The target is the cytotoxic translational repressor of a toxin-antitoxin stability system.

Target sequence: MNNLYKLVPTRRFIKQLKKLDRYTQKLITNYLQTNVLEDPRRHGKALVGNRVGQWRYRIGNYRVIVQIVDDELVVATLEVGHRRDIY

Starting nanobody, numbered sequentially along its chain: EVQLVESGGGLVQPGRSLTLSCAASGFLVMLIAIGWYRQAPGKQRELVAAIVNDETKYADSVKGRFTISRDNAKNSIYLQMNSLRPEDTALYYCALNLRVKLSSDPGAWDYWGQGTQVTVSS

Backbone model:
Amino acid sequence: MNNLYKLVPTRRFIKQLKKLDRYTQKLITNYLQTNVLEDPRRHGKALVGNRVGQWRYRIGNYRVIVQIVDDELVVATLEVGHRRDIY
Amino acid sequence: EVQLVESGGGLVQPGRSLTLSCAASGFLVMLIAIGWYRQAPGKQRELVAAIVNDETKYADSVKGRFTISRDNAKNSIYLQMNSLRPEDTALYYCALNLRVKLSSDPGAWDYWGQGTQVTVSS
Repeated sequence: MNNLYKLVPTRRFIKQLKKLDRYTQKLITNYLQTNVLEDPRRHGKALVGNRVGQWRYRIGNYRVIVQIVDDELVVATLEVGHRRDIY
Repeated sequence: EVQLVESGGGLVQPGRSLTLSCAASGFLVMLIAIGWYRQAPGKQRELVAAIVNDETKYADSVKGRFTISRDNAKNSIYLQMNSLRPEDTALYYCALNLRVKLSSDPGAWDYWGQGTQVTVSS
């Protein structure tokens, strides 16, 4: 498996992820590792306006917001939470 | 900032066991590929064991004797080394890569620790 993109979590993302139960943490982590770093835009949905370059993924009732930085080949994970709490 | 701190090295007799630890900070070990390399004097650095998610990879020379494990709560990985041999003598490094791949190419790994010495003397 050759991933072109590096996974770079923000401090905010880490804090939010740690608040989730262990099963959910593993589900989200597995999704990011297997579905995002191969092709960040294959799944999920582009955000628009002032959030251009940001992308949202749906993992069950949870959402992950990332910044895709093609120049650096980086997926910066910005936020994670229940869909009621974020987009 | 990412830091990797190895510990647990020492001098042991052949046939004995040793456990190495690597404490990570600045990054979550559950999110990346992380593992152990070793380098004996005059030799190239070689992959010993690595883990990503639930997948592991081992060098042929250590299969059945060494086990890598991960403790996400302590943000650490371990290398259990059993049936140690003199040829296992080396400086052991913890390393991680952000592309989340199990690679034996040292150039694919983004961050390295300072290393911990393991000496197996007969």

All structures and binding outcomes here are computed predictions, not measurements.

The binder's L28 touches target I14, M30 touches target Q25 and Q33, and L98 lies against target K6 while pairing backbones with target L7. Does L28Y+M30L+L98R outperform the starting sequence?

Prediction: No, it underperforms badly, and the start remains the parent sequence. The candidate cannot be placed reliably on the target. Arginine beside target K6 may cause repulsion.

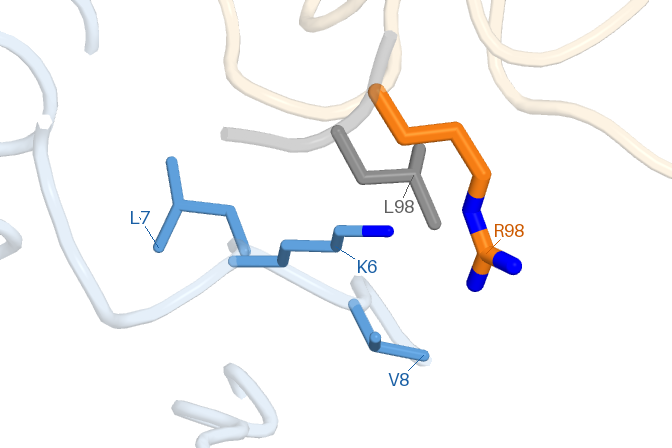
L98R is shown near target K6, L7 and V8, with the old side chain gray, the new one orange and target residues blue. These views use one predicted model apiece and draw its polar contacts as dashes; some don't hold up in repeat predictions, and the text doesn't count them.

Binder M30 contacts target Q25 and Q33, I32 only grazes target Q33, and E55 has no lasting contact. Following M30I+I32F+E55G, how does binding compare with the parent's?

Prediction: It is far better, and this candidate becomes the parent sequence. I30 adds contact with target T29, F32 rests on target L7 and P9, and G55 stays unengaged. Binder L28, L31 and N53 gain target K18, L17 and T29 respectively, while binder F27 leaves target P9. Fuller hydrophobic packing probably helps, though no mutation is isolated.

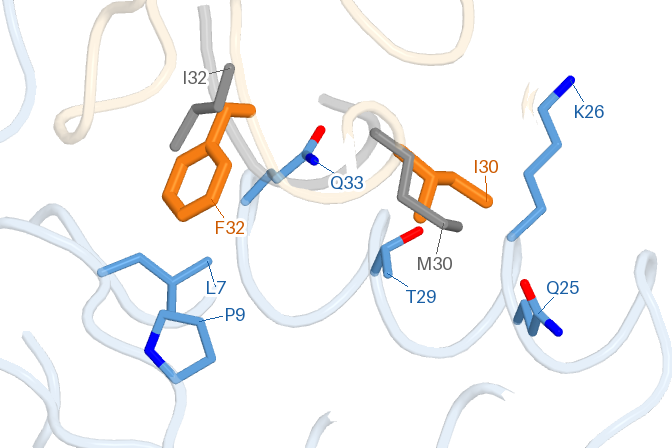
M30I+I32F is shown near target L7, P9, Q25, T29 and Q33.

Binder F32 covers target L7 and P9, N53 hydrogen-bonds to target T29, N30 and Q33, and D54 forms a salt bridge with target K26. Is F32L+N53Y+D54F bad news for binding?

Prediction: Yes, very bad news, with no dependable bound arrangement. Two bulky rings may be poor partners for this polar helix face.

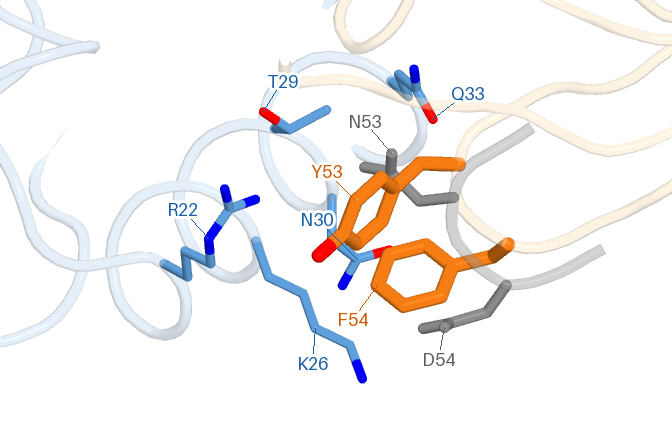
N53Y+D54F is shown near target K26, T29, N30 and Q33.

Binder L28 touches target I14 and K18, L31 nestles among target L7, P9, L17 and T29, and F32 shares target L7 and P9. Does L28F+L31F+F32Y damage binding?

Prediction: It does, severely, and the binder's placement becomes uncertain. Phenylalanine may crowd the space that L31 fills.

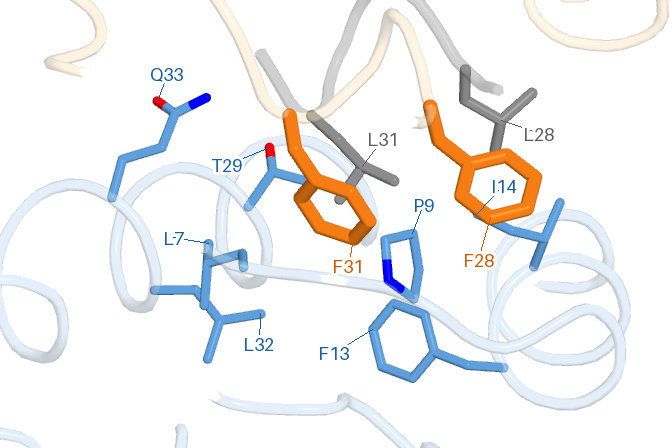
L28F+L31F is shown near target L7, P9, I14 and T29.

Binder F32 sits on target L7 and P9, I34 has no consistent partner, and D54 bonds to target K26 and N30. Does F32Y+I34M+D54E outperform the parent sequence?

Prediction: Yes, it does, and becomes the new parent. Y32 lies against target L7 and hydrogen-bonds to its backbone, M34 stays unengaged, and E54 touches target N30 without the salt bridge. Binder L31 loses target L17, and N53 loses its bond to target N30. Tyrosine's hydroxyl may outweigh these losses by anchoring the ring, but the three mutations share the credit.

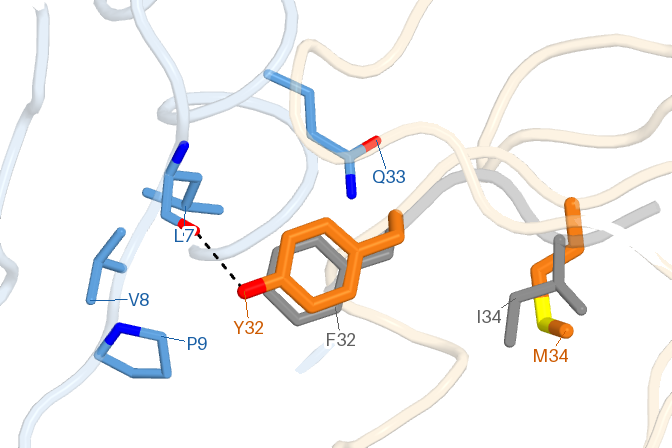
F32Y+I34M is shown near target L7, V8, P9 and Q33.

Binder L31 contacts target L7, P9, T29 and Q33, R99 lies along target N2, N3 and K6, and D110 brushes target K6. Following L31G+R99Y+D110N, how does binding compare with the parent's?

Prediction: It is far worse, and no convincing complex emerges. Glycine removes the leucine side chain, probably leaving a gap and loosening the loop.

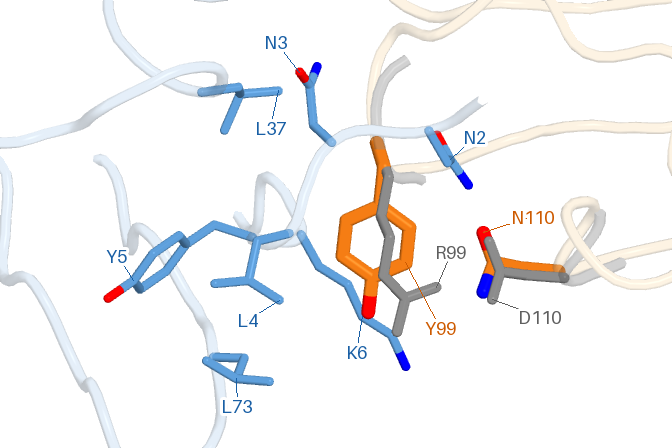
R99Y+D110N is overlaid on the parent's pose near target N2, N3 and K6.

In the binder's CDR3 loop, N97 hydrogen-bonds to target N2, L98 meets target K6 and L7, and K101 touches target M1, N2 and N3. Is N97Y+L98V+K101V bad news for binding?

Prediction: Yes, it is a large setback, with no trustworthy contacts to inspect. Greasier side chains may suit the target's largely polar N-terminus poorly.

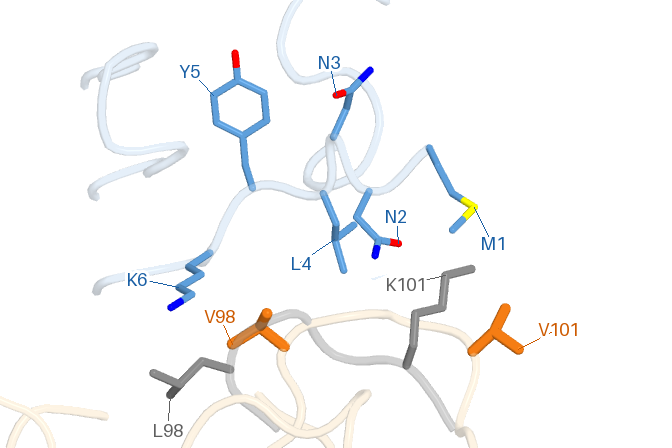
L98V+K101V is shown near target M1, N2, N3 and K6.

Binder L31 sits among target L7, P9 and T29, R99 contacts target N2, N3 and K6, and A108 skims target N2. Does L31V+R99Y+A108L damage binding?

Prediction: It does, greatly, leaving the binding geometry unresolved. Valine may be too short to replace L31, although R99Y could equally be responsible.

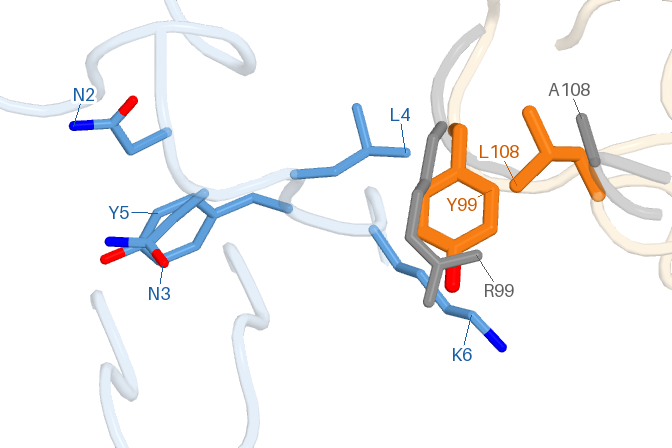
R99Y+A108L is shown near target N2, N3 and K6.

Binder Y32 bonds to the backbone of target L7, while N97 bonds to target N2, which binder A108 scarcely reaches. Does Y32L+N97Y+A108T outperform the parent sequence?

Prediction: No, it falls far short and has no reliable placement. Leucine cannot make a side-chain hydrogen bond, and tyrosine may be too large for position 97.

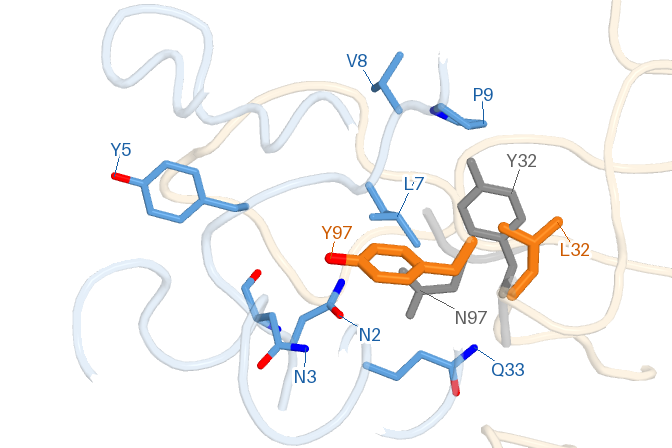
Y32L+N97Y is overlaid on the parent's pose near target N2, L7 and P9.

Binder N53 hydrogen-bonds to target T29 and Q33, R99 lines target N2, N3 and K6, and S103 grazes target M1. Following N53L+R99Y+S103M, how does binding compare with the parent's?

Prediction: It is much worse, and the interface is uncertain. Leucine resembles asparagine in size but lacks its amide, so lost hydrogen bonds may contribute.

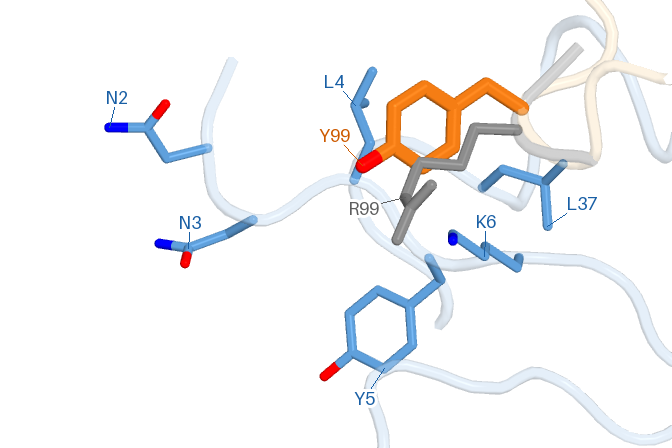
R99Y is shown near target N2, N3 and K6.

Binder L28 touches target I14 and K18, L98 meets target K6 and L7, and V100 rests on target Q33 and L37. Is L28V+L98M+V100L bad news for binding?

Prediction: Yes, very bad news, although all three positions keep their partners. M98 adds target V8, the L100 backbone bonds to target Q33, and binder L31 gains target F13 and L17. However, binder I30 and L31 lose their backbone bonds to target Q33, and N53 leaves target K26. The extra packing perhaps cannot repay the loss of CDR1's hydrogen bonds.

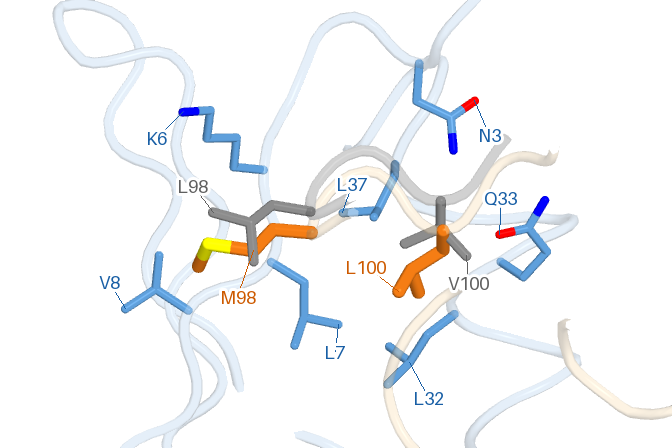
L98M+V100L is shown near target K6, L7, V8, Q33 and L37.

Binder L31 lies against target L7, P9 and T29, Y32 bonds to target L7, and E54 touches target N30. Does L31K+Y32W+E54T damage binding?

Prediction: It does, heavily, with no credible docking position. Lysine would bring charge into a mostly hydrophobic patch, and tryptophan lacks tyrosine's hydroxyl.

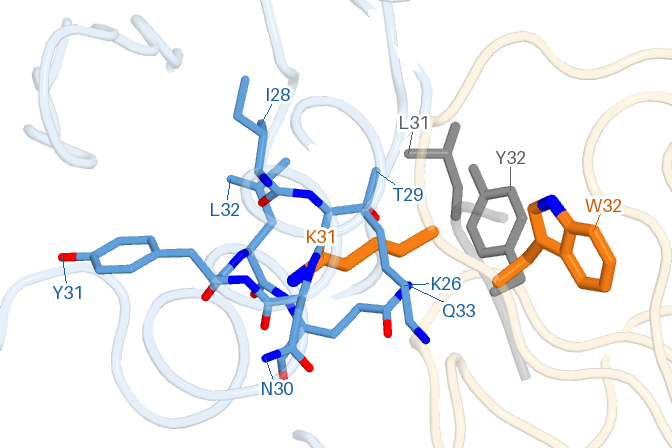
L31K+Y32W is overlaid on the parent's pose near target T29, N30 and Q33.

Binder E54 contacts target N30, L98 contacts target K6 and L7, and K101 lies along target M1 to N3. Does E54D+L98K+K101R outperform the parent sequence?

Prediction: No, it underperforms by a wide margin, and its placement is doubtful. As with L98R, a positive charge beside target K6 is a plausible cause.

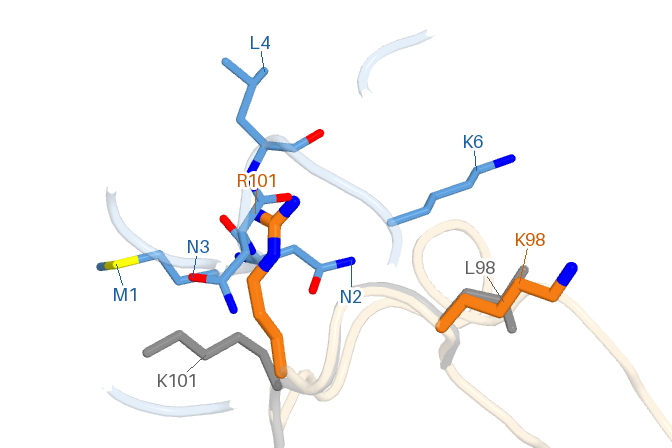
L98K+K101R is overlaid on the parent's pose near target M1, N2, N3 and K6.

Binder L28 meets target I14 and K18, N53 bonds to target T29 and Q33, and E54 touches target N30. Following L28V+N53E+E54D, how does binding compare with the parent's?

Prediction: It is far worse, without a well-defined complex. An earlier parent carried D54, so suspicion falls more on L28V or on N53E, which removes a hydrogen-bond donor.

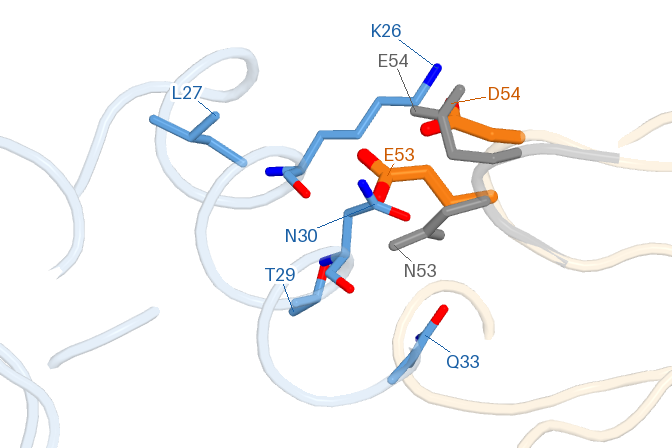
N53E+E54D is overlaid on the parent's pose near target K26, T29, N30 and Q33.

Binder Y32 hydrogen-bonds to target L7, N53 to target T29 and Q33, and N97 to target N2. Is Y32M+N53E+N97S bad news for binding?

Prediction: Yes, the loss is large, and no clear binding mode appears. Altering hydrogen-bonding groups in all three loops may remove too many anchors.

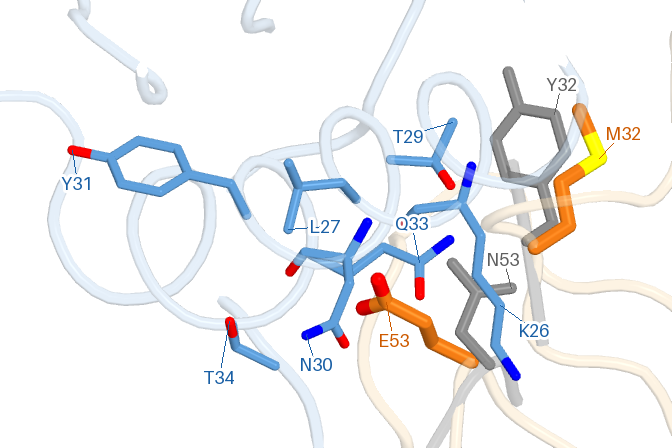
Y32M+N53E is overlaid on the parent's pose near target K26, T29 and Q33.

Binder N97 bonds to target N2, R99 touches target N2, N3 and the like-charged K6, and S103 brushes target M1. Does N97Y+R99E+S103I damage binding?

Prediction: It does, severely. Glutamate might be expected to attract target K6, but there are no dependable new contacts to explain the result.

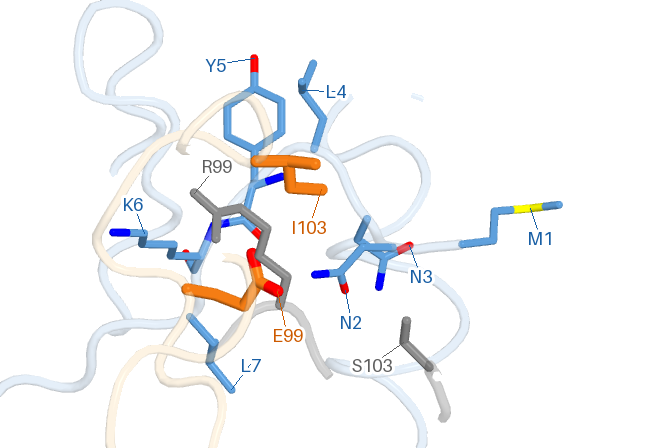
R99E+S103I is overlaid on the parent's pose near target M1, N2, N3 and K6.

Binder I30 rests on target Q25, K26 and T29, L31 on target L7, P9 and T29, and K101 on target M1 to N3. Does I30M+L31F+K101R outperform the parent sequence?

Prediction: No, it does far worse and cannot be positioned with certainty. Phenylalanine may again fit position 31 poorly, and methionine may give up some of isoleucine's helix contact.

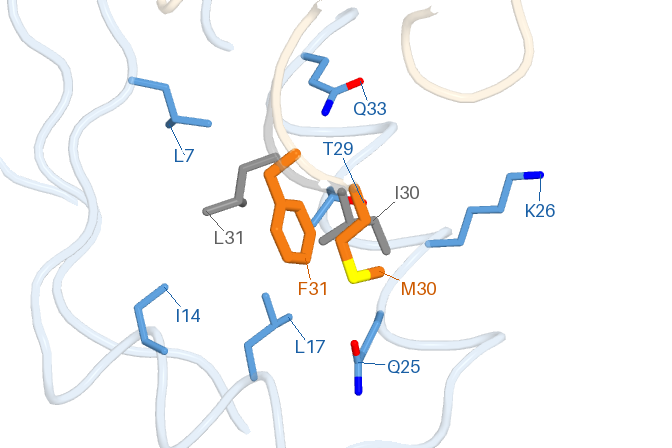
I30M+L31F is overlaid on the parent's pose near target L7, Q25, T29 and Q33.

The best design overall carries M30I+I32Y+I34M+D54E+E55G. It is predicted to bind far better than the start, with moderate confidence in its modelled interface.

Final sequence: EVQLVESGGGLVQPGRSLTLSCAASGFLVILYAMGWYRQAPGKQRELVAAIVNEGTKYADSVKGRFTISRDNAKNSIYLQMNSLRPEDTALYYCALNLRVKLSSDPGAWDYWGQGTQVTVSS

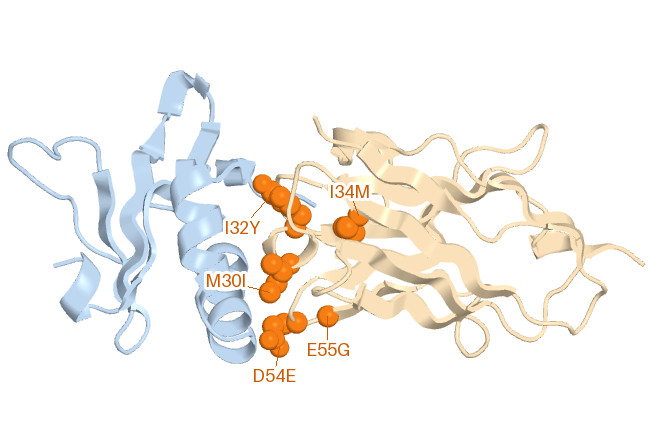
The final complex is shown with the target pale blue, the binder pale orange and side chains that differ from the start as orange spheres.

Because mutations come in groups, preferences at single positions are inferences. In the binder's CDR1, the predictions favor aliphatic side chains: L28 against target I14 and K18, I30 along the helix at target Q25 to T29, and L31 against target L7, P9 and T29. They also favor keeping the backbone bonds from I30 and L31 to target Q33, alongside a tyrosine at 32 that bonds to the backbone of target L7.

In CDR2, they favor a small neutral amide, N53, facing target T29 and Q33, beside an acidic residue at 54. In CDR3, they favor keeping polar N97, R99 and K101 along the target's N-terminus, uncharged L98 pairing backbones with target L7, and compact V100 against target Q33 and L37.

The predictions argue against resizing or charging binder position 31, putting positive charge at 98, placing aromatic rings at 53, 54, 97 or 99, and trading CDR1's hydrogen bonds to target Q33 for extra packing.